Tuning a minibinder against a Flavobacterium DUF3892 protein

The target is a DUF3892 domain-containing protein from an unclassified Flavobacterium, and the sequence used here may be just one domain of it. The binding site is made mostly of strands and loops, with many aromatic side chains. The binder is a 73-residue miniprotein.

Target sequence: MQKGKPKSAYLISGVWRDYGQVTHYAVHELYDPGVSGIRKFSKEKTIELVISSGLPFYTWEWNYDKGHFEMGEAIHAVHDHYLWTTSKNEMRKSLGHLISYSWLPDE

Starting binder: QSSSDDEPVTLSRRRFRRLLRRAIRRLRRAIRRGDRAAARRARRRVQEVIVFYLLSNTPFPRNGPNLVAFLLQ

Co-folded model of the target and the binder:
Amino acid sequence: MQKGKPKSAYLISGVWRDYGQVTHYAVHELYDPGVSGIRKFSKEKTIELVISSGLPFYTWEWNYDKGHFEMGEAIHAVHDHYLWTTSKNEMRKSLGHLISYSWLPDE
Amino acid sequence: QSSSDDEPVTLSRRRFRRLLRRAIRRLRRAIRRGDRAAARRARRRVQEVIVFYLLSNTPFPRNGPNLVAFLLQ
């Protein structure tokens, strides 16, 4: 039997891309005392988790000018294929403002 | 542990230092050339290297990494 800390949300802080297409997301768990380290989820697994986890997903956005993260916008799955954010009743089709980690070396 | 297909991601201290030095070299070169766009990109990359390293090596950060505490200037 596995026991974990209660989590209240997931956060997405970044993306990996290959040939312009998102392949993975940097996903974190929001806990009562803090935020987990990075987990690299495939795009497909991230979408499945958004749909099925029962927990909200938010962007967790690095502010380059201030040097810290800020809580961003809620994330929704669209047509089981896309992750969109919502801001003031406007759907945005991209998480392109998040850090891109494609510069990391291959394993 | 919870049923996650996630792949834990770590950046070794050696790789971190190498990536950081490379980003700093690029920044210095861009500044010397007066290439403001390249300098901005290199500055952002320096931050991204540090952010990734901190997040990959800290399982439960309170409110995420604090660059002031880690490297700041």
């Amino acid at each position: 039997m596995q026991k974990g800390k209660p989590k209240s949300a997931y956060l997405i802080s970044g993306v990996w891309r290959d040939y312009g297409q998102v392949t993975h997301y940097a996903v974190h768990e929001l806990y009562d005392p803090g935020v987990s380290g990075i987990r690299k989820f495939s795009k497909e697994k991230t979408i499945e988790l958004v749909i099925s986890s029962g927990l909200p997903f938010y962007t967790w956005e690095w502010n380059y000018d201030k040097g810290h993260f800020e809580m961003g916008e809620a994330i929704h799955a669209v047509h089981d294929h896309y992750l969109w954010t919502t801001s003031k009743n406007e759907m945005r089709k991209s998480l392109g403002h998040l850090i891109s980690y494609s510069w990391l070396p291959d394993e | 542990q919870s049923s996650s297909d996630d792949e834990p991601v770590t950046l070794s201290r050696r790789r971190f230092r190498r990536l950081l030095r490379r980003a700093i070299r690029r920044l210095r070169r861009a500044i010397r050339r007066g290439d403001r766009a390249a300098a901005r990109r290199a500055r952002r990359r320096v931050q991204e290297v540090i952010v990734f390293y901190l997040l990959s090596n800290t399982p439960f950060p309170r409110n995420g990494p604090n660059l002031v505490a880690f490297l700041l200037q």

At the outset, the binder's second helix lies across target residues including I38, W62, Y64, F69 and W103. Its first helix meets the target's P105, and its loops and third helix reach the edges of the site.

Every structure and outcome here comes from computer prediction, not laboratory measurement. Each design adds mutations to the best binder so far, the working design, and is compared with it. Mutations always refer to the binder.

1. E48→R with F60→W is strongly disfavored by the calculation. In the second helix, E48 hydrogen bonds to the target's Y64 and W103 while resting against them and I99. Arginine keeps these neighbors but loses the bonds, plausibly because it cannot accept hydrogen bonds as a carboxylate can. The new loop tryptophan gains a backbone hydrogen bond to target V35, but the pair is dropped.

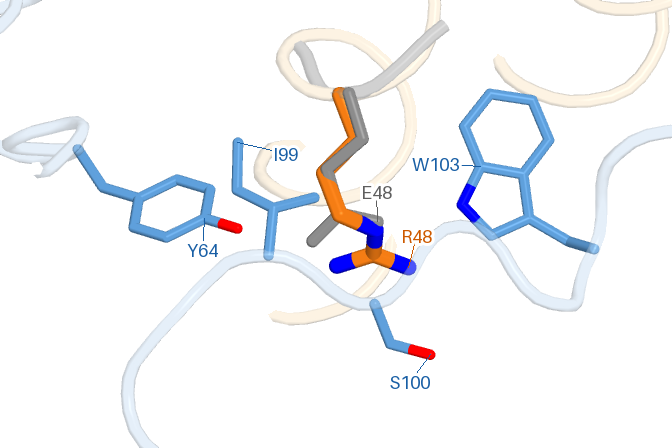
E48→R beside target Y64, I99, S100 and W103, with the old side chain in gray, the new one in orange and the target's residues in blue. These views use one predicted model apiece and draw its polar contacts as dashes; a bond that most other predictions lack is treated as absent in the text.

2. Q47→M and F52→V, both in the second helix, are together predicted to be deleterious. Q47 hydrogen bonds to target W62 and the backbone of Y64, whereas methionine only leans on those residues. F52 fits among the target's W16, I38, Y101 and L104, and the smaller valine gives up W16 and I38 while picking up W103. The binder's E48 also loses hold of target Y64. Either mutation could be responsible.

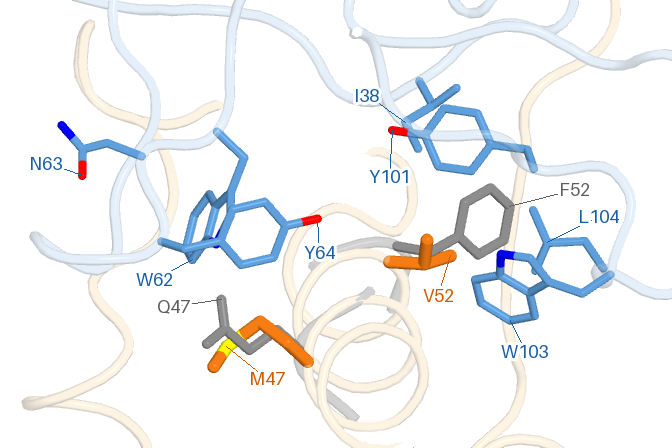
F52→V and Q47→M with target I38, W62, Y64, Y101, W103 and L104.

3. For E7→G with R44→D, the predicted effect is neutral. E7, in the N-terminal loop, only grazes target R39 and K40, while glycine forms a backbone hydrogen bond with K40. In the second helix, aspartate sits against target Y64 just as R44 did, suggesting that this contact does not need a positive charge. The working design stays as it is.

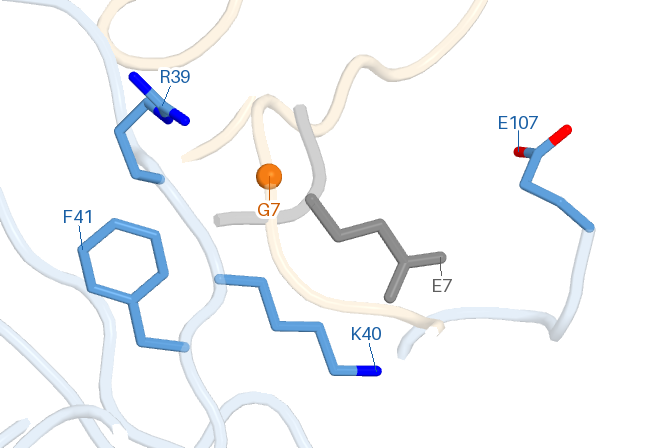
E7→G near target R39, K40, F41 and E107.

4. The pair S4→D and V9→Q is also predicted to be neutral. Binder position 4 has no lasting contact with the target in either form. Glutamine keeps V9's contact with target K40 and adds I38, including a backbone hydrogen bond. The extra contact brings no clear gain, and neither mutation is kept.

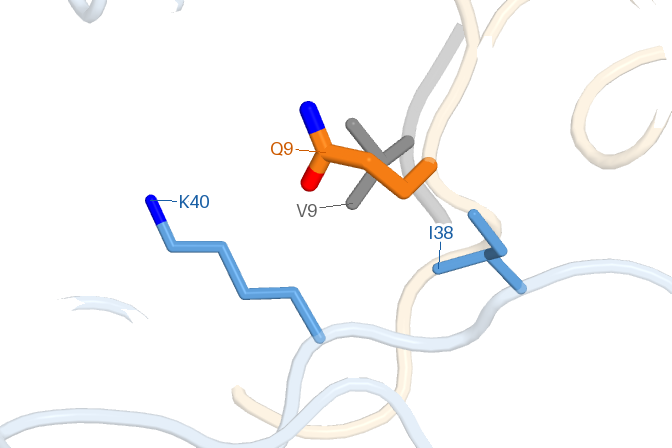
V9→Q alongside target I38 and K40.

5. Combining F60→Q and R62→M, in the loop after the second helix, is neither favored nor disfavored by the calculation. The original residues only brush the target's P33, G34 and V35. Glutamine now makes a backbone hydrogen bond with V35, and methionine settles against target L30 and M71, with a backbone hydrogen bond to W60. The binder's R15 loses target P105, so gains and losses may cancel.

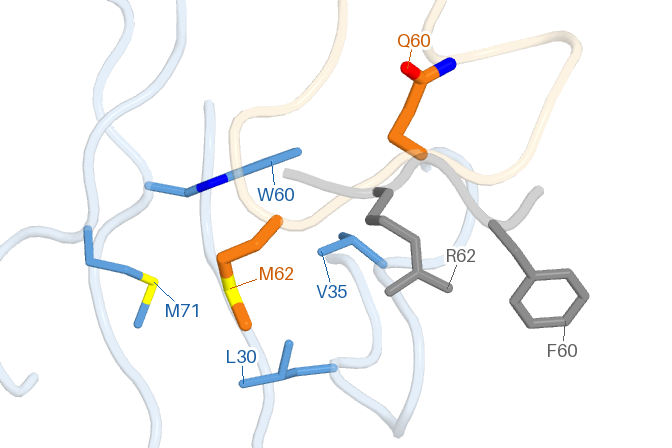
R62→M and F60→Q with target L30, V35, W60 and M71, with the old binder laid onto the new pose.

6. R44→K with F52→N is predicted to be strongly deleterious. The binder can no longer be placed on the target with confidence, so there are no new contacts to interpret. Arginine to lysine is conservative, and position 44 accepted aspartate in design 3. That makes asparagine the likelier culprit, as a small polar group replacing a ring that sat in a hydrophobic pocket.

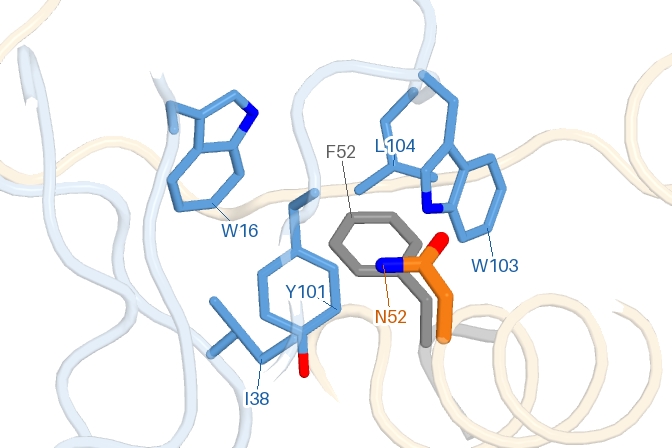
F52→N with target W16, I38, Y101, W103 and L104.

7. The calculation strongly disfavors R45→V with Q47→N. Valine preserves R45's contact with target W103. Asparagine, one carbon shorter than glutamine, still hydrogen bonds to target W62 but no longer to the backbone of Y64. Farther along the helix, binder L55 loses its backbone hydrogen bond with target I38. Reach may matter at position 47, although the valine could share the blame.

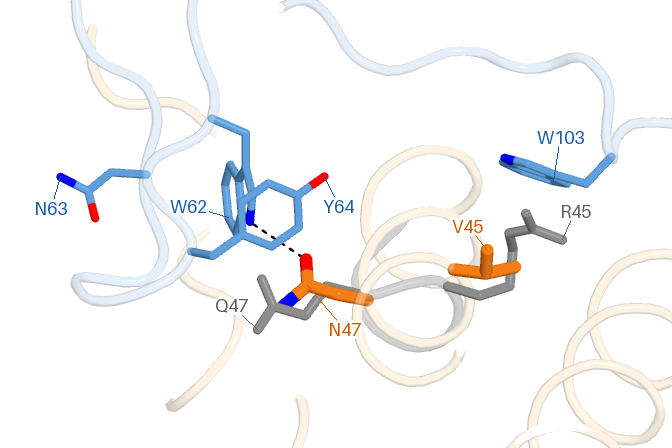
Q47→N and R45→V next to target W62, N63, Y64 and W103.

8. E48→F together with R62→K is predicted to be highly deleterious. Again, no reliable binding arrangement emerges. Binder R62 had only a glancing contact with the target, and lysine keeps its charge, so suspicion falls on position 48. Phenylalanine might seem a good partner for the target's Y64 and W103, but it cannot replace glutamate's hydrogen bonds to them.

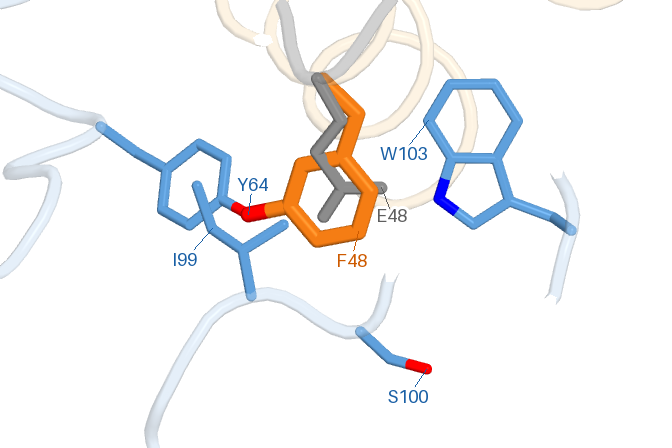
E48→F with target Y64, I99, S100 and W103.

9. E7→G with P61→L is favored by the calculation. Glycine again hydrogen bonds through its backbone to target K40. P61 only skimmed target G34 and V35, whereas leucine makes a backbone hydrogen bond with V35. Unlike proline, leucine has a backbone NH and more freedom to turn, which may help the loop lie along the target. Binder F60 also gains contact with target G34, while binder P65 and L67 let go of target F69 and W62, respectively. Since E7→G was part of a neutral pair earlier, leucine may contribute more, but it is not tested alone. Both mutations enter the working design.

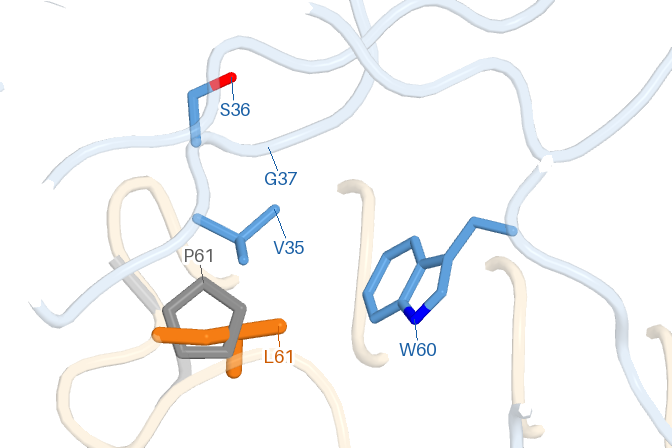
P61→L beside target V35, S36, G37 and W60.

10. V49→T and F60→V come out neutral in the prediction. Threonine has valine's shape but is more polar, and the second helix's contact with target W103 fades at this position. In the loop, F60 had been lying against target Q2, Y31 and G34, while valine only brushes G34 and V35. Neither side chain seems essential, but the working design keeps the originals.

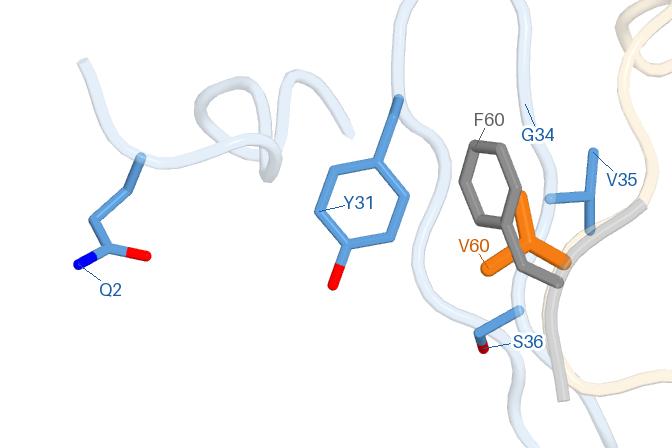
F60→V near target Q2, Y31, G34, V35 and S36.

11. Introducing D5→S and F52→S is predicted to be deleterious. In the working design D5 hydrogen bonds to target H24, and serine loses that bond. At position 52, serine touches target W103 but none of the pocket formed by W16, I38, Y101 and L104. Binder V9 and L11 pick up W16 and L104, respectively, apparently without making up for the missing ring. Binder E48 also loses its hydrogen bond to target W103.

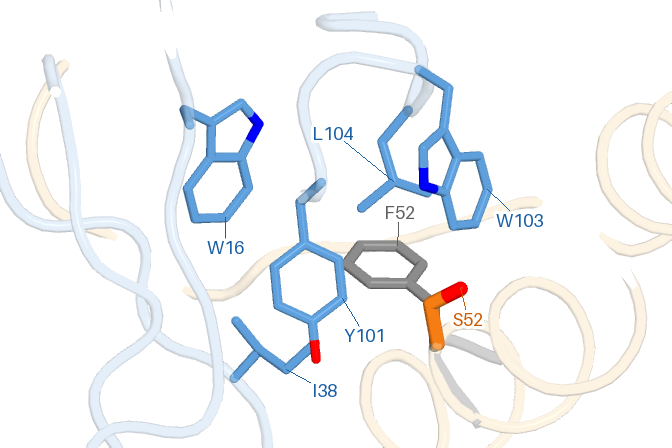
F52→S with target W16, I38, Y101, W103 and L104.

12. R15→Y plus L55→I is disfavored by the calculation. In the first helix, tyrosine rests on target P105 as arginine did. In the second, isoleucine retains L55's contacts with target H28, I38 and F69, and its backbone hydrogen bond to I38, but misses W60. Branching closer to the backbone may cost it that reach, though the tyrosine cannot be ruled out.

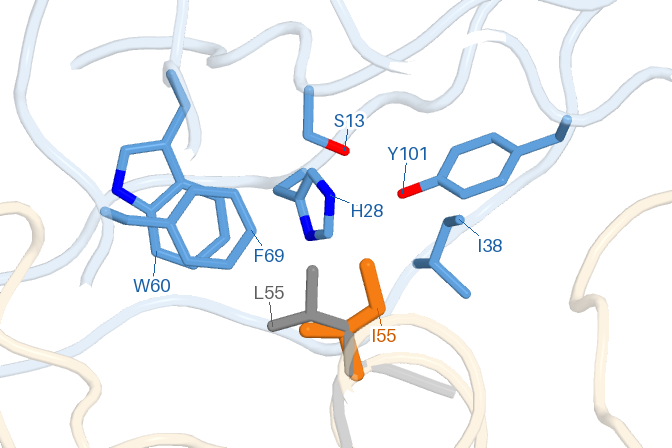
L55→I among target S13, H28, I38, W60, F69 and Y101.

13. With D5→Y and Q47→K, the predicted effect is strongly deleterious. Tyrosine loses D5's hydrogen bond to target H24. Lysine still touches target Y64, but the bond to its backbone is gone, as is all contact with W62. Binder E48 also pulls back from Y64, and the loop after the second helix rearranges. Like methionine and asparagine before it, lysine fails to reproduce glutamine's bonding, which probably depends on an amide held at the right distance.

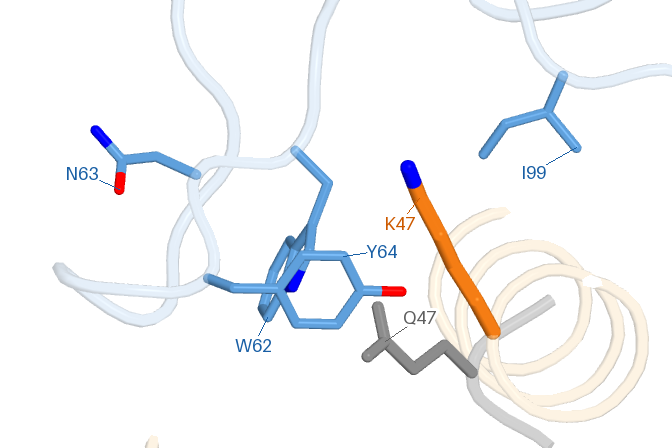
Q47→K beside target W62, N63, Y64 and I99.

14. G7→Q with T10→H is predicted to be neutral. Glutamine keeps the backbone hydrogen bond to target K40 and also lies against that residue, so the bond does not require glycine. Binder position 10 stays clear of the target before and after. Even a new salt bridge from binder D6 to target R39 brings no clear advantage, and the pair is set aside.

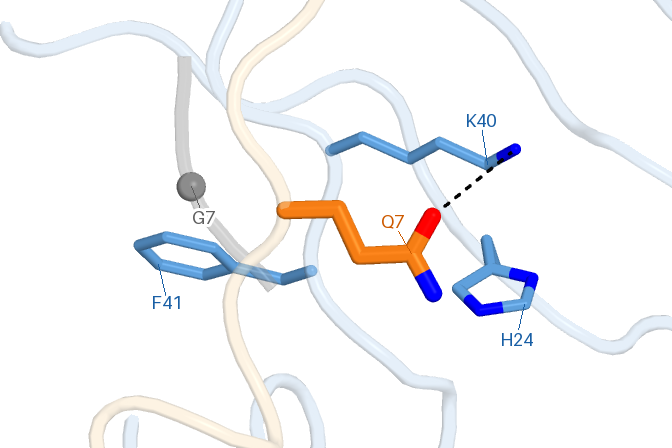
G7→Q with target H24, K40 and F41.

15. The calculation disfavors R15→Y combined with L61→K. Tyrosine again preserves the contact with target P105. Lysine loses L61's backbone hydrogen bond to target V35, and binder F60 slips off target G34. Lysine has a backbone NH too, so simply avoiding proline seems insufficient to secure this loop. However, R15→Y appears in both this design and design 12, and could contribute to both results.

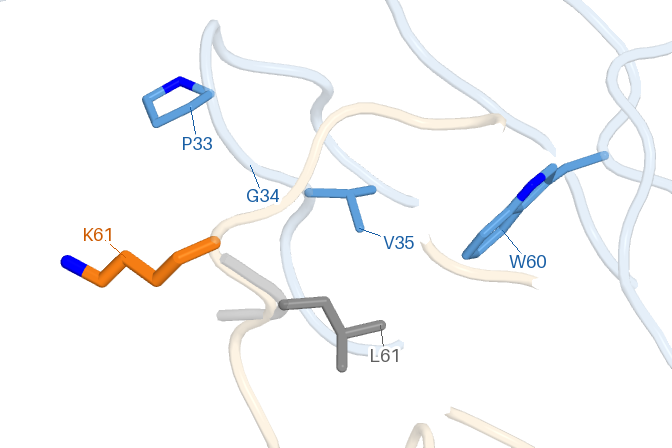
L61→K near target P33, G34, V35 and W60.

16. P8→A with R62→M is predicted to be beneficial. Alanine, like the proline it replaces, makes only a faint contact with target R39. Methionine rests against target P33, which arginine merely grazed, and a nonpolar side chain is a reasonable match for a proline ring. Binder F60 also reaches P33, and binder L11 gains target L104. R62→M was part of a neutral pair in design 5, where it sat differently, so any benefit may depend on its neighbors or on the alanine. Both mutations join the working design.

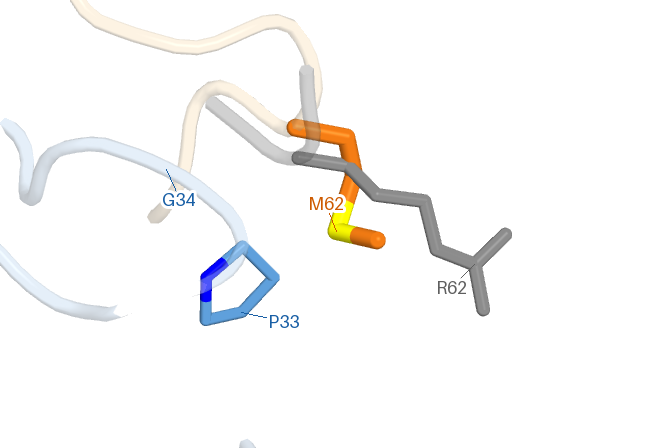
R62→M next to target P33 and G34.

17. The loop mutations D5→E and N63→E are disfavored by the calculation. By now D5 only brushes target K45, and binder N63 only brushes target P33. Neither glutamate finds a steady partner. The direct contacts explain little, so the effect may be indirect: binder P59 loses a backbone hydrogen bond to target G37, and binder F60 loses target P33 and V35.

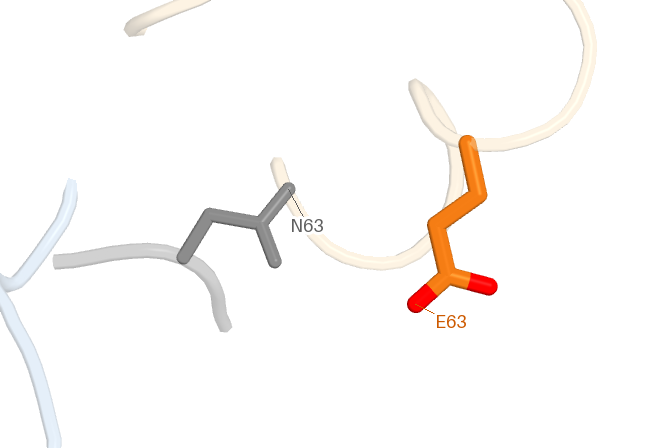
N63→E with the old binder laid onto the new pose and no target residue close enough to be drawn.

18. E48→I and A69→Q together are predicted to be strongly deleterious. Isoleucine keeps contact with target Y64, I99 and W103 and even adds Y101, but its side chain cannot hydrogen bond. Binder position 69, in the third helix, is at the fringe of the interface as either residue. As in design 1, touching the same neighbors does not seem to substitute for glutamate's polar bonds.

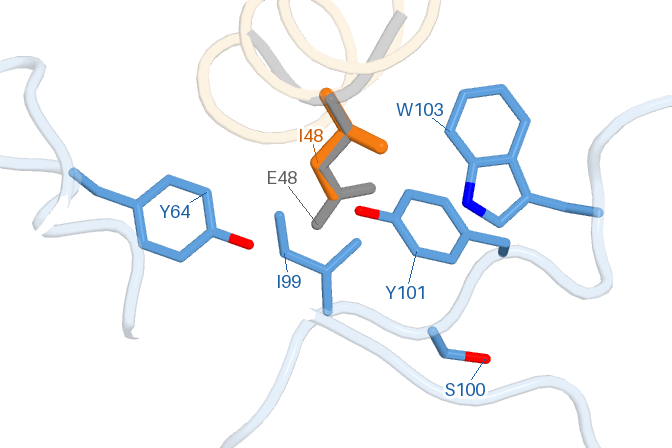
E48→I among target Y64, I99, S100, Y101 and W103.

19. R44→K with F52→I is disfavored by the calculation. Lysine maintains the contact with target Y64. Isoleucine reaches target I38, Y101, W103 and L104 but misses W16, as valine and serine did. Binder L55 also loses target H28 and its backbone hydrogen bond with I38. The pocket seems to want phenylalanine's size and flat shape as well as its hydrophobicity.

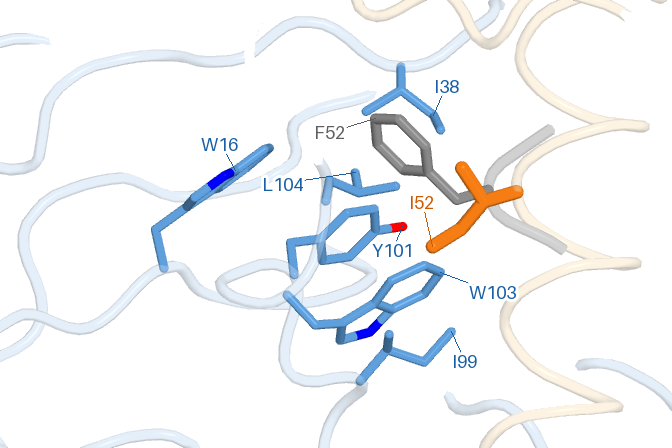
F52→I with target W16, I38, I99, Y101, W103 and L104.

The best binder overall is design 16, which carries E7→G, P8→A, P61→L and R62→M. It is favored over the starting binder and has a confidently predicted interface. All four mutations lie in loops, leaving the helices unchanged.

Final binder: QSSSDDGAVTLSRRRFRRLLRRAIRRLRRAIRRGDRAAARRARRRVQEVIVFYLLSNTPFLMNGPNLVAFLLQ

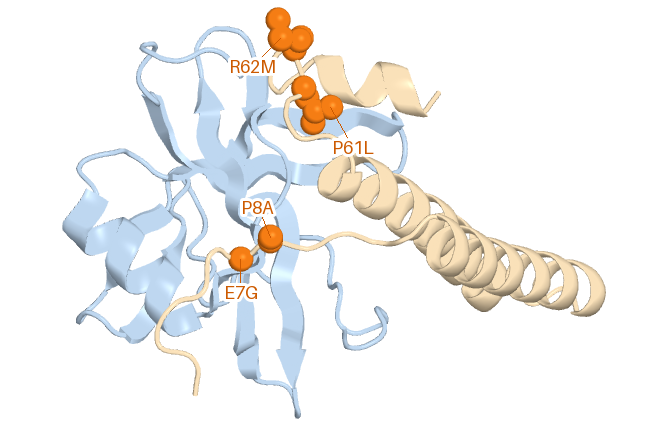
The whole final complex, with the target in pale blue, the binder in pale orange and the side chains that differ from the start as orange spheres.

What does this target want from a binder? Because mutations came in pairs, the answer is inferred from patterns. The predictions favor an interface carried by the binder's second helix: glutamate at 48 to hydrogen bond with target Y64 and W103, glutamine at 47 to bridge target W62 and the Y64 backbone, and phenylalanine at 52 to fill the pocket of target W16, I38, Y101 and L104. Leucine at 55 also looks worth keeping, on thinner evidence.

In the following loop, the predictions favor nonpolar leucine at binder position 61 and methionine at 62, alongside target P33 to V35. Binder positions 4, 7, 9, 10, 44, 49 and 60 appear more forgiving. They argue against removing the hydrogen-bonding groups at 47 and 48, shortening 47 or putting a smaller side chain at 52, and more tentatively against tyrosine at 15, lysine at 61 or glutamate at 63.